# Stepwise variants of a 63-residue minibinder against a sigma factor sensor

The target is the Sensor of ECF-type sigma factor from Cytophagales; the sequence shown may be one domain of it.

Target sequence: MNLRLLKKFGIFPVLLLLLSLSTASAQRRSEEEMKKIQDAKVAIITNRLNLTSEQSTGFWPIYNEYSQKRREIHRAQRRIINEKKAEGKADEQVLNNLKEVQELKQKELDLEKEYQNRFLKVITAGQVIELYKAEKTFNDMLLQRLKQ

Starting binder, the first template: MSEALKNLKWVVDNYDKDGSLSSDGVGLYGEDHVYDLLVEAFEEDFDDPETRKAISKVASFLA

This is the structural model for those sequences.
Amino acid sequence: MNLRLLKKFGIFPVLLLLLSLSTASAQRRSEEEMKKIQDAKVAIITNRLNLTSEQSTGFWPIYNEYSQKRREIHRAQRRIINEKKAEGKADEQVLNNLKEVQELKQKELDLEKEYQNRFLKVITAGQVIELYKAEKTFNDMLLQRLKQ
Amino acid sequence: MSEALKNLKWVVDNYDKDGSLSSDGVGLYGEDHVYDLLVEAFEEDFDDPETRKAISKVASFLA
């Protein structure tokens, strides 16, 4: 049966549906595994900080925003490093790129200071310390999981 | 090849040379950066066997 005949009898829409289901199933499995990792992070942080319901409502939008911005800064730094590893670049351009990386590190520090102040509006200083410990606990768990 | 896999392969290549993440003066692959890279690779290419191998290898360097 040729491809045109499949289209005429509606088999092409069935093939598209089957391909979509297969792609959606693989993508859904990846999303399910990522969700399990994110759920574990949420559980570790919530339990370690002993967040009240009111604190959770204020904390999580702030934490999620912070995490996204920090990842964007780290991604920018990695792009500059990979550019600097390109062979044949002049020393002056490499030095300018190193300066750019230092500026991004300063931006990351400024981000940390800003968001620590925002956290302190909704959780206690003791809970902020526990957040840093909880992040380390999650990172150790993530590494053990990814080593498999 | 995805950007995440390229970055993971770069980490593997540089770790094997001197037993640490980059010692060539750039100094940007601290622990927090590698965690972010692992998460990005997991999000983008988890079902790619080559990416899973690279993830596992990089994670074992940090363990």

Every structure and every outcome below is computed; none of these binders has been made or tested, so all statements about binding are predictions.

1. The first variant is E43V/S56K, with one substitution in the binder's helix 3 and one in helix 4. It ranks better than the starting design and becomes the template. In the start, Glu43 rests on target Met34 and forms a salt bridge with target Arg71. Val43 gives up that charge pair and packs on target Ser30, Glu33 and Met34. A likely reason is that a small nonpolar side chain suits Met34 and removes a negative charge from beside Glu33. Ser56 loses its hydrogen bond to the backbone of target Lys147, while Lys56 makes only light contact with Leu146, Lys147 and Gln148. Binder His33 also gains hydrogen bonds to Arg78 and the His74 backbone. The two substitutions arrive together, so their shares can't be separated.

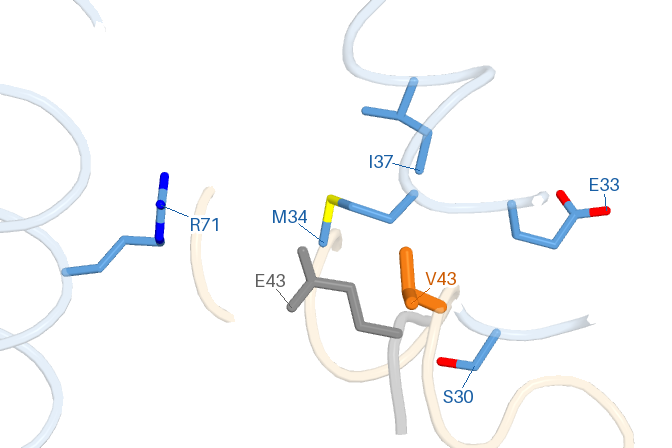
E43V near target Ser30, Glu33, Met34 and Arg71, with the old side chain in gray, the new one in orange and the target's residues in blue. Throughout, dashed lines are the polar contacts of just the one model drawn; the text counts only contacts that most of the models share.

2. H33R/D36M/E40R/E44R changes four positions along the binder's helix 3. By the model it is far less likely to bind than the template, which stays as it was. In the template, His33 hydrogen-bonds to target Gln77, Arg78 and the His74 backbone, Asp36 pairs with Arg70, and Glu40 forms salt bridges with Arg75 and Arg78. Glu44 only grazes Ser30. With all four replaced, the model finds no placement it trusts, so there are no new contacts to read. The probable problem is charge: three arginines come in and three acids go out, opposite a target surface already rich in arginine. Which substitution does the most harm is unknown.

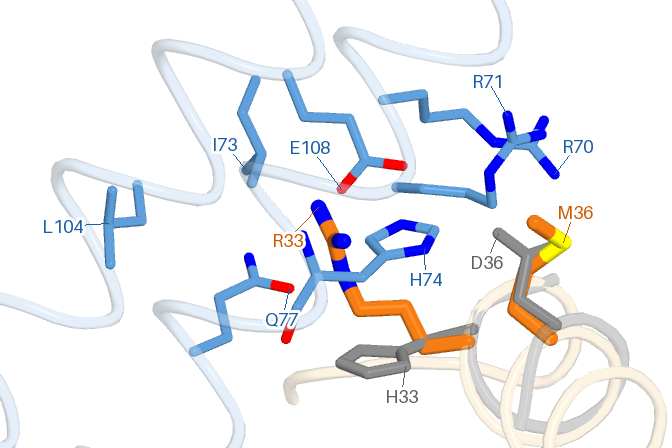
H33R and D36M, with the variant laid onto the earlier design's pose, near target Arg70, Arg71, His74 and Gln77.

3. H33N is a single substitution in the middle of the binder's helix 3. It ranks far better than the template and replaces it. Asn33 keeps the side-chain hydrogen bonds that His33 made to target Gln77, Arg78 and the backbone of His74. It no longer packs on Gln77, but its own backbone now hydrogen-bonds to Arg78. Elsewhere, binder Trp10 and Tyr29 pick up contacts with target Asn82, and Glu40 packs on Arg75. The smaller side chain, still polar, seems to fit this polar stretch of the target better than the imidazole ring. Because nothing else changes, the predicted gain belongs to this position.

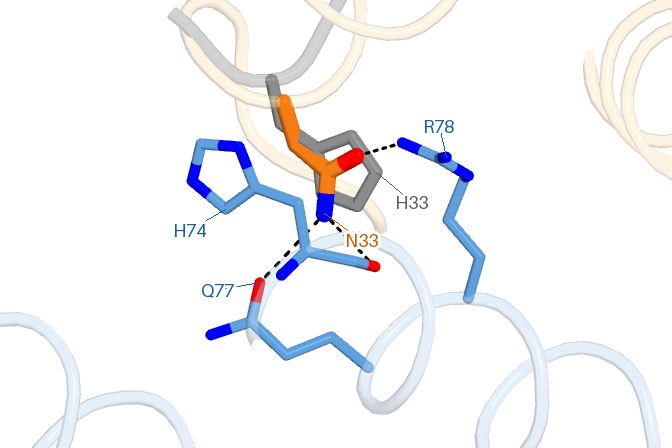
H33N near target His74, Gln77 and Arg78.

4. N14D/L37M pairs a substitution in helix 1 with one in helix 3. The result ranks far worse, and the template is kept. Residue 14 has no steady contact with the target either before or after, and Met37 packs on target Arg78 just as Leu37 does. Around them, binder Trp10 loses its packing on Ile81 and Asp36 its salt bridge with Arg70, while Val43 gains a backbone hydrogen bond to Ser30 and Asp47 a salt bridge with Arg29. This mixture doesn't account for so large a drop, and neither substitution can be singled out.

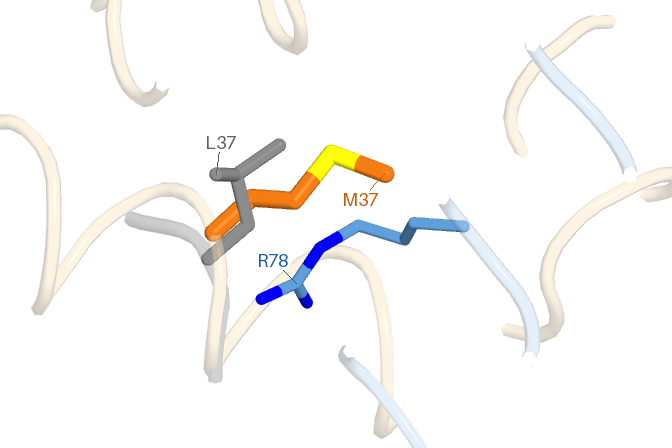
L37M near target Arg78.

5. D32E/L37M combines two conservative substitutions in helix 3. It ranks worse than the template, which is retained. Asp32 has only a glancing contact with target His74, whereas the longer Glu32 packs on Arg70 and forms a salt bridge with it. Asp36 loses its own salt bridge with that same arginine, so one acid appears to take over from another. Met37 again packs on Arg78, as leucine did, and Trp10 no longer packs on Asn82. The contacts give no clear reason for the decline.

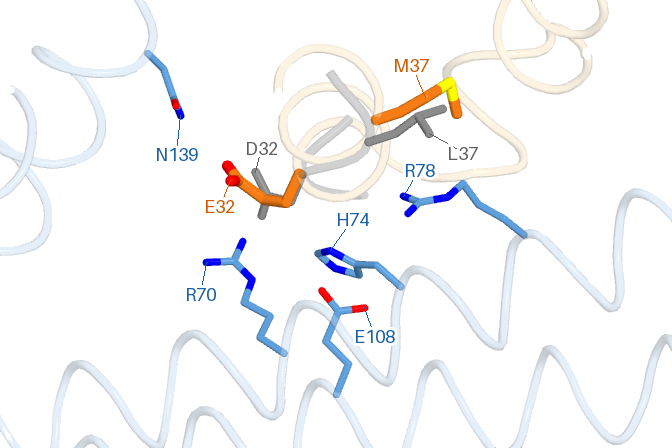
D32E and L37M near target Arg70, His74 and Arg78.

6. Y29L/Y35I/F42Y/E44K makes one substitution in helix 2 and three in helix 3. This set is more likely to bind than the template, by the model, and all four substitutions carry forward. Leu29 keeps its packing on target Arg78 and Ile81 and adds Gln77, but loses both the hydrogen bond and the packing that Tyr29 had with Asn82. Ile35 packs on Asn139 and Leu143 as Tyr35 did. Tyr42 holds the packing of Phe42 on Glu33, Ile37 and Leu146 and adds a hydrogen bond to Glu33, presumably through its added hydroxyl. Lys44 lightly touches Ser30. Asp36 loses its salt bridge with Arg70 here too, so that loss alone doesn't condemn a variant. The improvement belongs to the set, not to any one member.

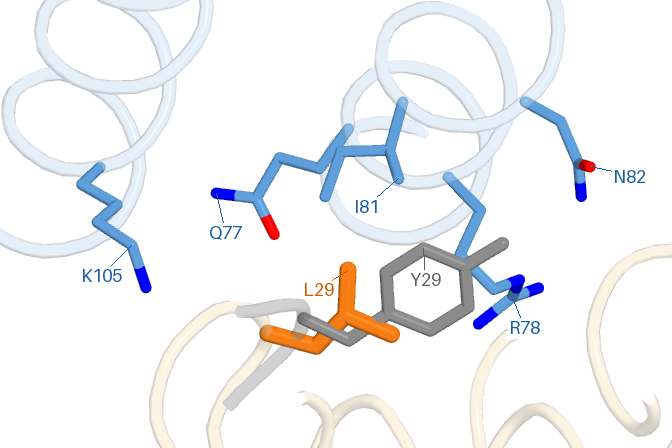
Y29L near target Gln77, Arg78, Ile81 and Asn82.

7. D47E lengthens an acidic side chain in the loop after helix 3. It ranks about level with the template, which stays in place. Asp47 has no steady contact with the target, while Glu47 reaches Arg29 and forms a salt bridge. Binder Leu28 also gains packing on Ile81, and Trp10 loses packing on Lys85. The extra reach plausibly explains the new charge pair, yet that pair brings no visible advantage.

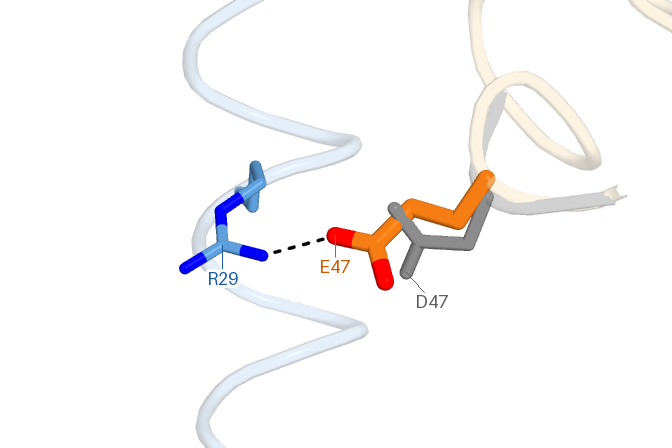
D47E near target Arg29.

8. E31K/I35F/E40I/K44R makes four substitutions in helix 3. The variant ranks worse, and the template is unchanged. Residue 31 is free of the target in both forms, and residue 44 merely brushes Ser30 in both. Phe35 retains the packing on target Asn139 and Leu143 and adds Leu142. Ile40, by contrast, loses the salt bridges of Glu40 with Arg75 and Arg78 and is left with a slight touch on Arg78. Tyr42 also loses its contacts with Glu33. An uncharged side chain facing two arginines is a reasonable suspect, though four simultaneous substitutions leave this unproven.

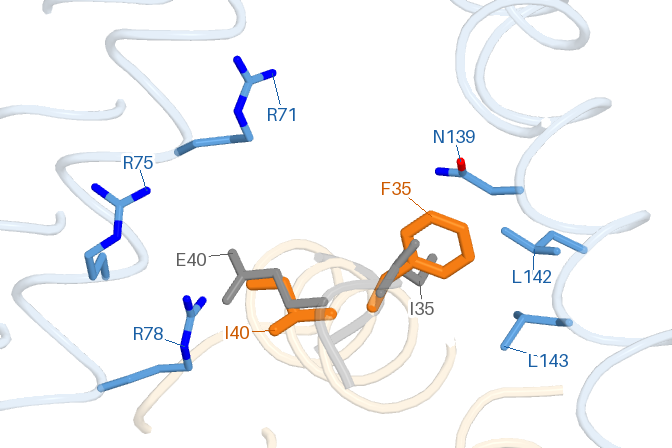
I35F and E40I near target Arg75, Arg78, Leu142 and Leu143.

9. L38K replaces a single leucine in helix 3. It falls far below the template in rank and is not carried forward. Leu38 packs on target Leu146; with lysine there, the model no longer settles on a trustworthy placement of the binder. The simplest inference is that a charged side chain is a poor partner for a leucine. Here the predicted loss can be assigned to one position.

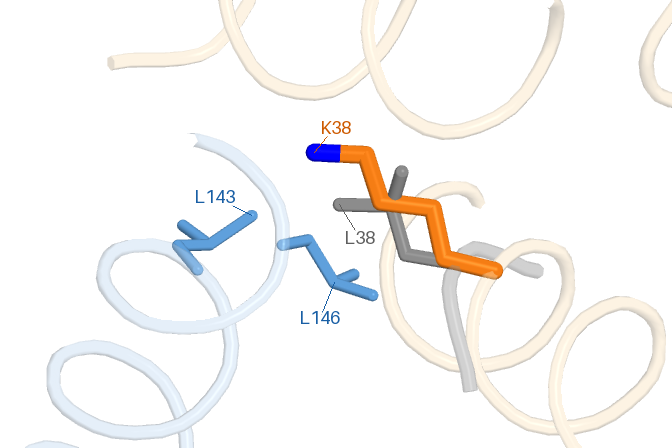
L38K near target Leu143 and Leu146.

10. L5K/V34I alters one residue in helix 1 and one in helix 3. It ranks worse than the template, which remains. Neither position has a steady contact with the target, before or after. Several neighbors even gain packing: Trp10 on Asn82, Leu28 on Ile81 and Asn33 on Arg78. The contacts therefore don't explain the result.

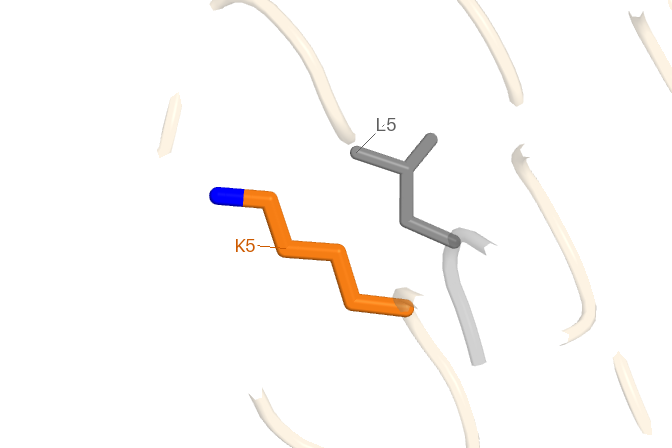
L5K, where no target residue is close enough to be drawn.

11. K6R/N7E changes two adjacent residues in helix 1. The model puts it roughly on a par with the template, which is kept. Residue 6 stays at the margin of Asn82 as lysine or arginine. Asn7 packs on target Arg78 and hydrogen-bonds to Asn82; Glu7 packs on both and forms a salt bridge with Arg78. Meanwhile Trp10 loses packing on Lys85 and Val39 on Ile37. Opposite charges explain the new pair with Arg78, but the exchange as a whole yields no net change.

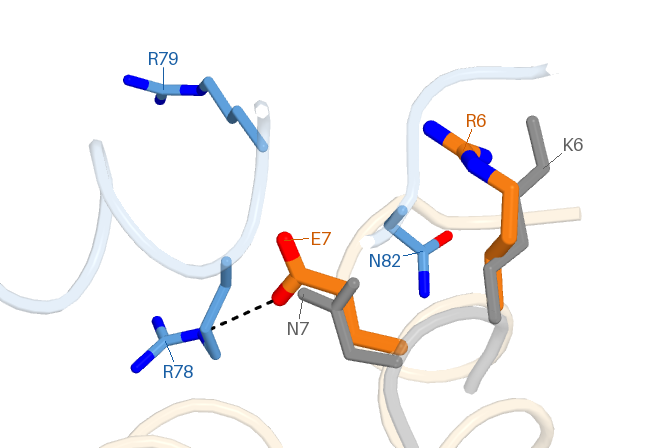
K6R and N7E near target Arg78 and Asn82.

12. N33H/F46P puts histidine back at position 33 and places proline in the loop after helix 3. The variant is less likely to bind than the template, by the model, and is set aside. His33 keeps the side-chain hydrogen bonds to target Gln77, Arg78 and the His74 backbone and packs more widely, but the hydrogen bond from the binder's own backbone to Arg78 disappears. Pro46 packs on Arg29, as Phe46 did, and also on Glu33. Leu29 loses packing on Arg78, and the salt bridge with Arg70 passes from Asp32 to Asp36. The decline agrees with the single H33N comparison, although proline may contribute.

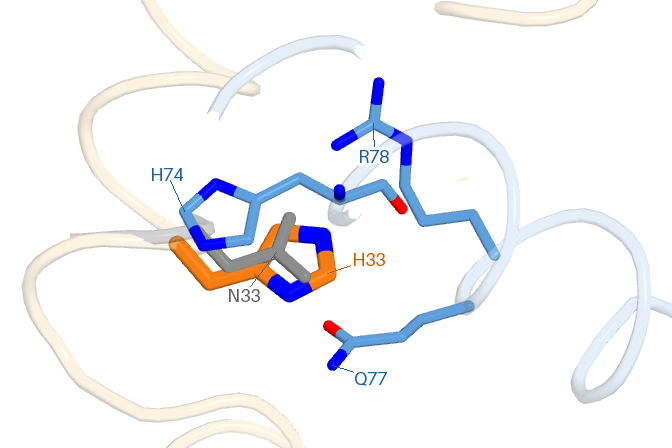
N33H near target His74, Gln77 and Arg78.

13. F46G strips the side chain from that same loop position. It holds about the same rank as the template, which carries on. Phe46 packs on target Arg29, while Gly46 hardly meets it. Tyr42 loses its hydrogen bond to Glu33 and its packing on Glu33 and Ile37, and binder Arg52 gains a hydrogen bond to the backbone of Leu146. Glycine has no side chain to pack, so the lost contact is expected; the level ranking suggests that the phenylalanine contributes little.

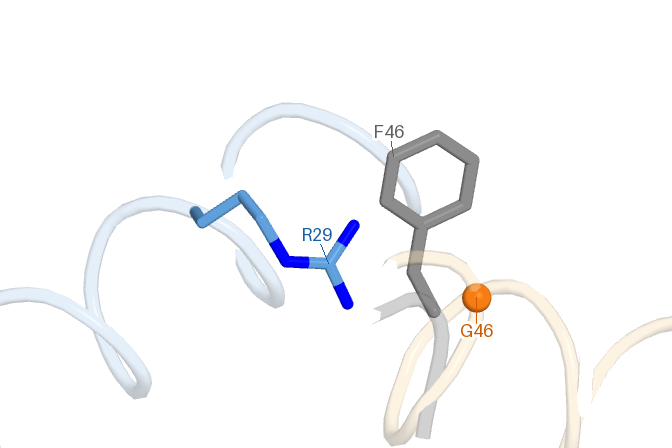
F46G near target Arg29.

14. N33Q/K53E substitutes one residue in helix 3 and one in helix 4. It ranks far worse, leaving the template as it was. Gln33 still packs on target His74 and hydrogen-bonds to Gln77, but the hydrogen bonds to Arg78 and to the backbone of His74 are gone. Asn7 and Leu29 also lose their packing on Arg78. Residue 53 has no steady contact in either form. Glutamine has the same amide group as asparagine on a longer side chain, so size probably matters at position 33, though K53E isn't excluded as a contributor.

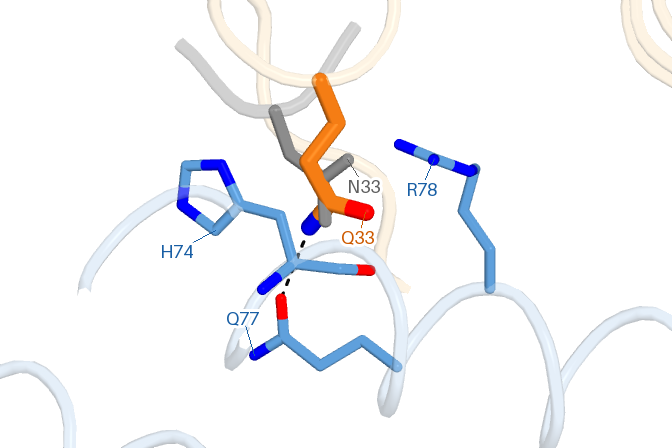
N33Q near target His74, Gln77 and Arg78.

15. L29E/I35M/K56V/A59I spreads four substitutions over helices 2, 3 and 4. Compared with the template, it ranks far worse and is dropped. The binder now sits in a different pose. Leu29 had packed on target Gln77, Arg78 and Ile81; Glu29 has no steady contact. Met35 trades Asn139 and Leu143 for Ile37, Phe138 and Leu142. Val56 loses the packing of Lys56 on Lys147 and Gln148, and Ile59 packs on Glu33 and Ile37 instead of Leu146 and Lys147. A charged residue in place of Leu29 may weaken the nonpolar contact with Ile81, but the shifted pose prevents assigning blame.

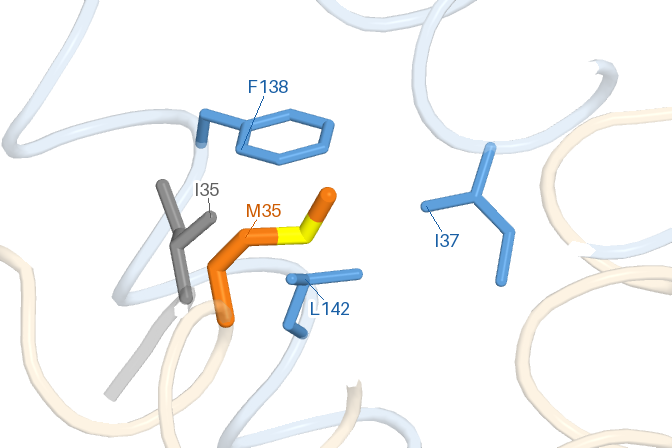
I35M near target Ile37, Phe138 and Leu142, with the old binder laid onto the new pose.

16. L29Q/E40L joins a substitution in helix 2 to one in helix 3. It too ranks far worse than the template. Leu29 packs on target Gln77, Arg78 and Ile81, and Glu40 forms salt bridges with Arg75 and Arg78. With both replaced, the model gives no placement firm enough to interpret. The pair puts a polar side chain where a nonpolar one packed and removes a negative charge facing two arginines; either change could matter.

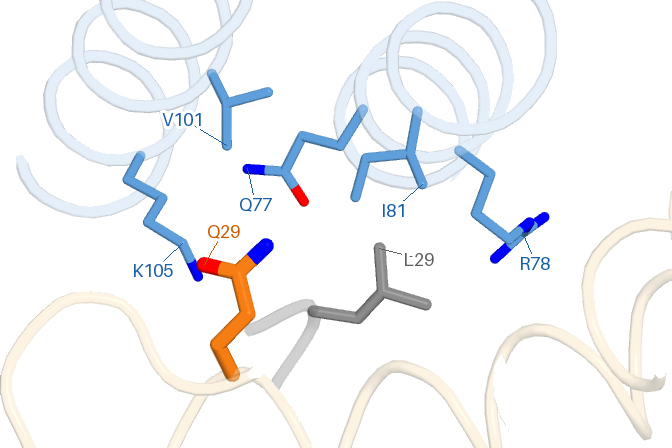
L29Q, with the variant laid onto the earlier design's pose, near target Gln77, Arg78 and Ile81.

The best design overall is therefore the template set by Y29L/Y35I/F42Y/E44K, which also carries E43V/S56K and H33N. It ranks far better than the starting binder, and its modelled interface is confident.

Final binder: MSEALKNLKWVVDNYDKDGSLSSDGVGLLGEDNVIDLLVEAYVKDFDDPETRKAIKKVASFLA

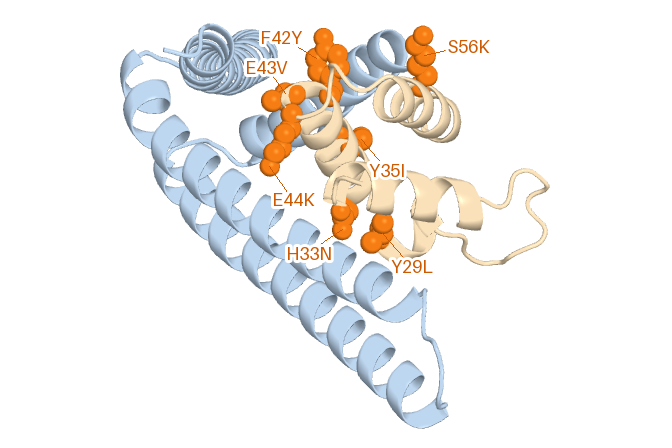
The whole final complex, with the target in pale blue, the binder in pale orange and the side chains that differ from the start as orange spheres.

What this target wants from a binder, as far as the predictions go, is a helix 3 that matches both its polar, arginine-rich surface and its nonpolar patches. The clearest evidence comes from single substitutions. Position 33 favors asparagine over histidine, beside target His74, Gln77 and Arg78; glutamine and arginine also fare badly there, though only in company. Position 38 needs a nonpolar side chain against Leu146, and lysine is one to avoid.

Other preferences are less certain because the substitutions came in groups. Position 40 appears to want glutamate facing Arg75 and Arg78, since every set that replaces it with arginine, isoleucine or leucine ranks lower. Position 29 seems to suit leucine against Ile81: it arrives in a favored set, while glutamate and glutamine appear in sets that rank far worse. Isoleucine at 35, tyrosine at 42 and valine at 43 also belong to favored combinations, without individual proof. Asp32 and Asp36 offer negative charge near Arg70, which makes them sensible to keep.

The edges look more forgiving. Glycine at 46, glutamate at 47, and the K6R/N7E pair leave the ranking about level, even where a salt bridge is gained. The predictions thus favor protecting the helix 3 contacts before adding charge pairs at the rim, and avoiding extra positive charge opposite the target's arginines. They also advise caution: some variants keep or gain contacts and still rank worse, so a contact list alone is not a reliable guide.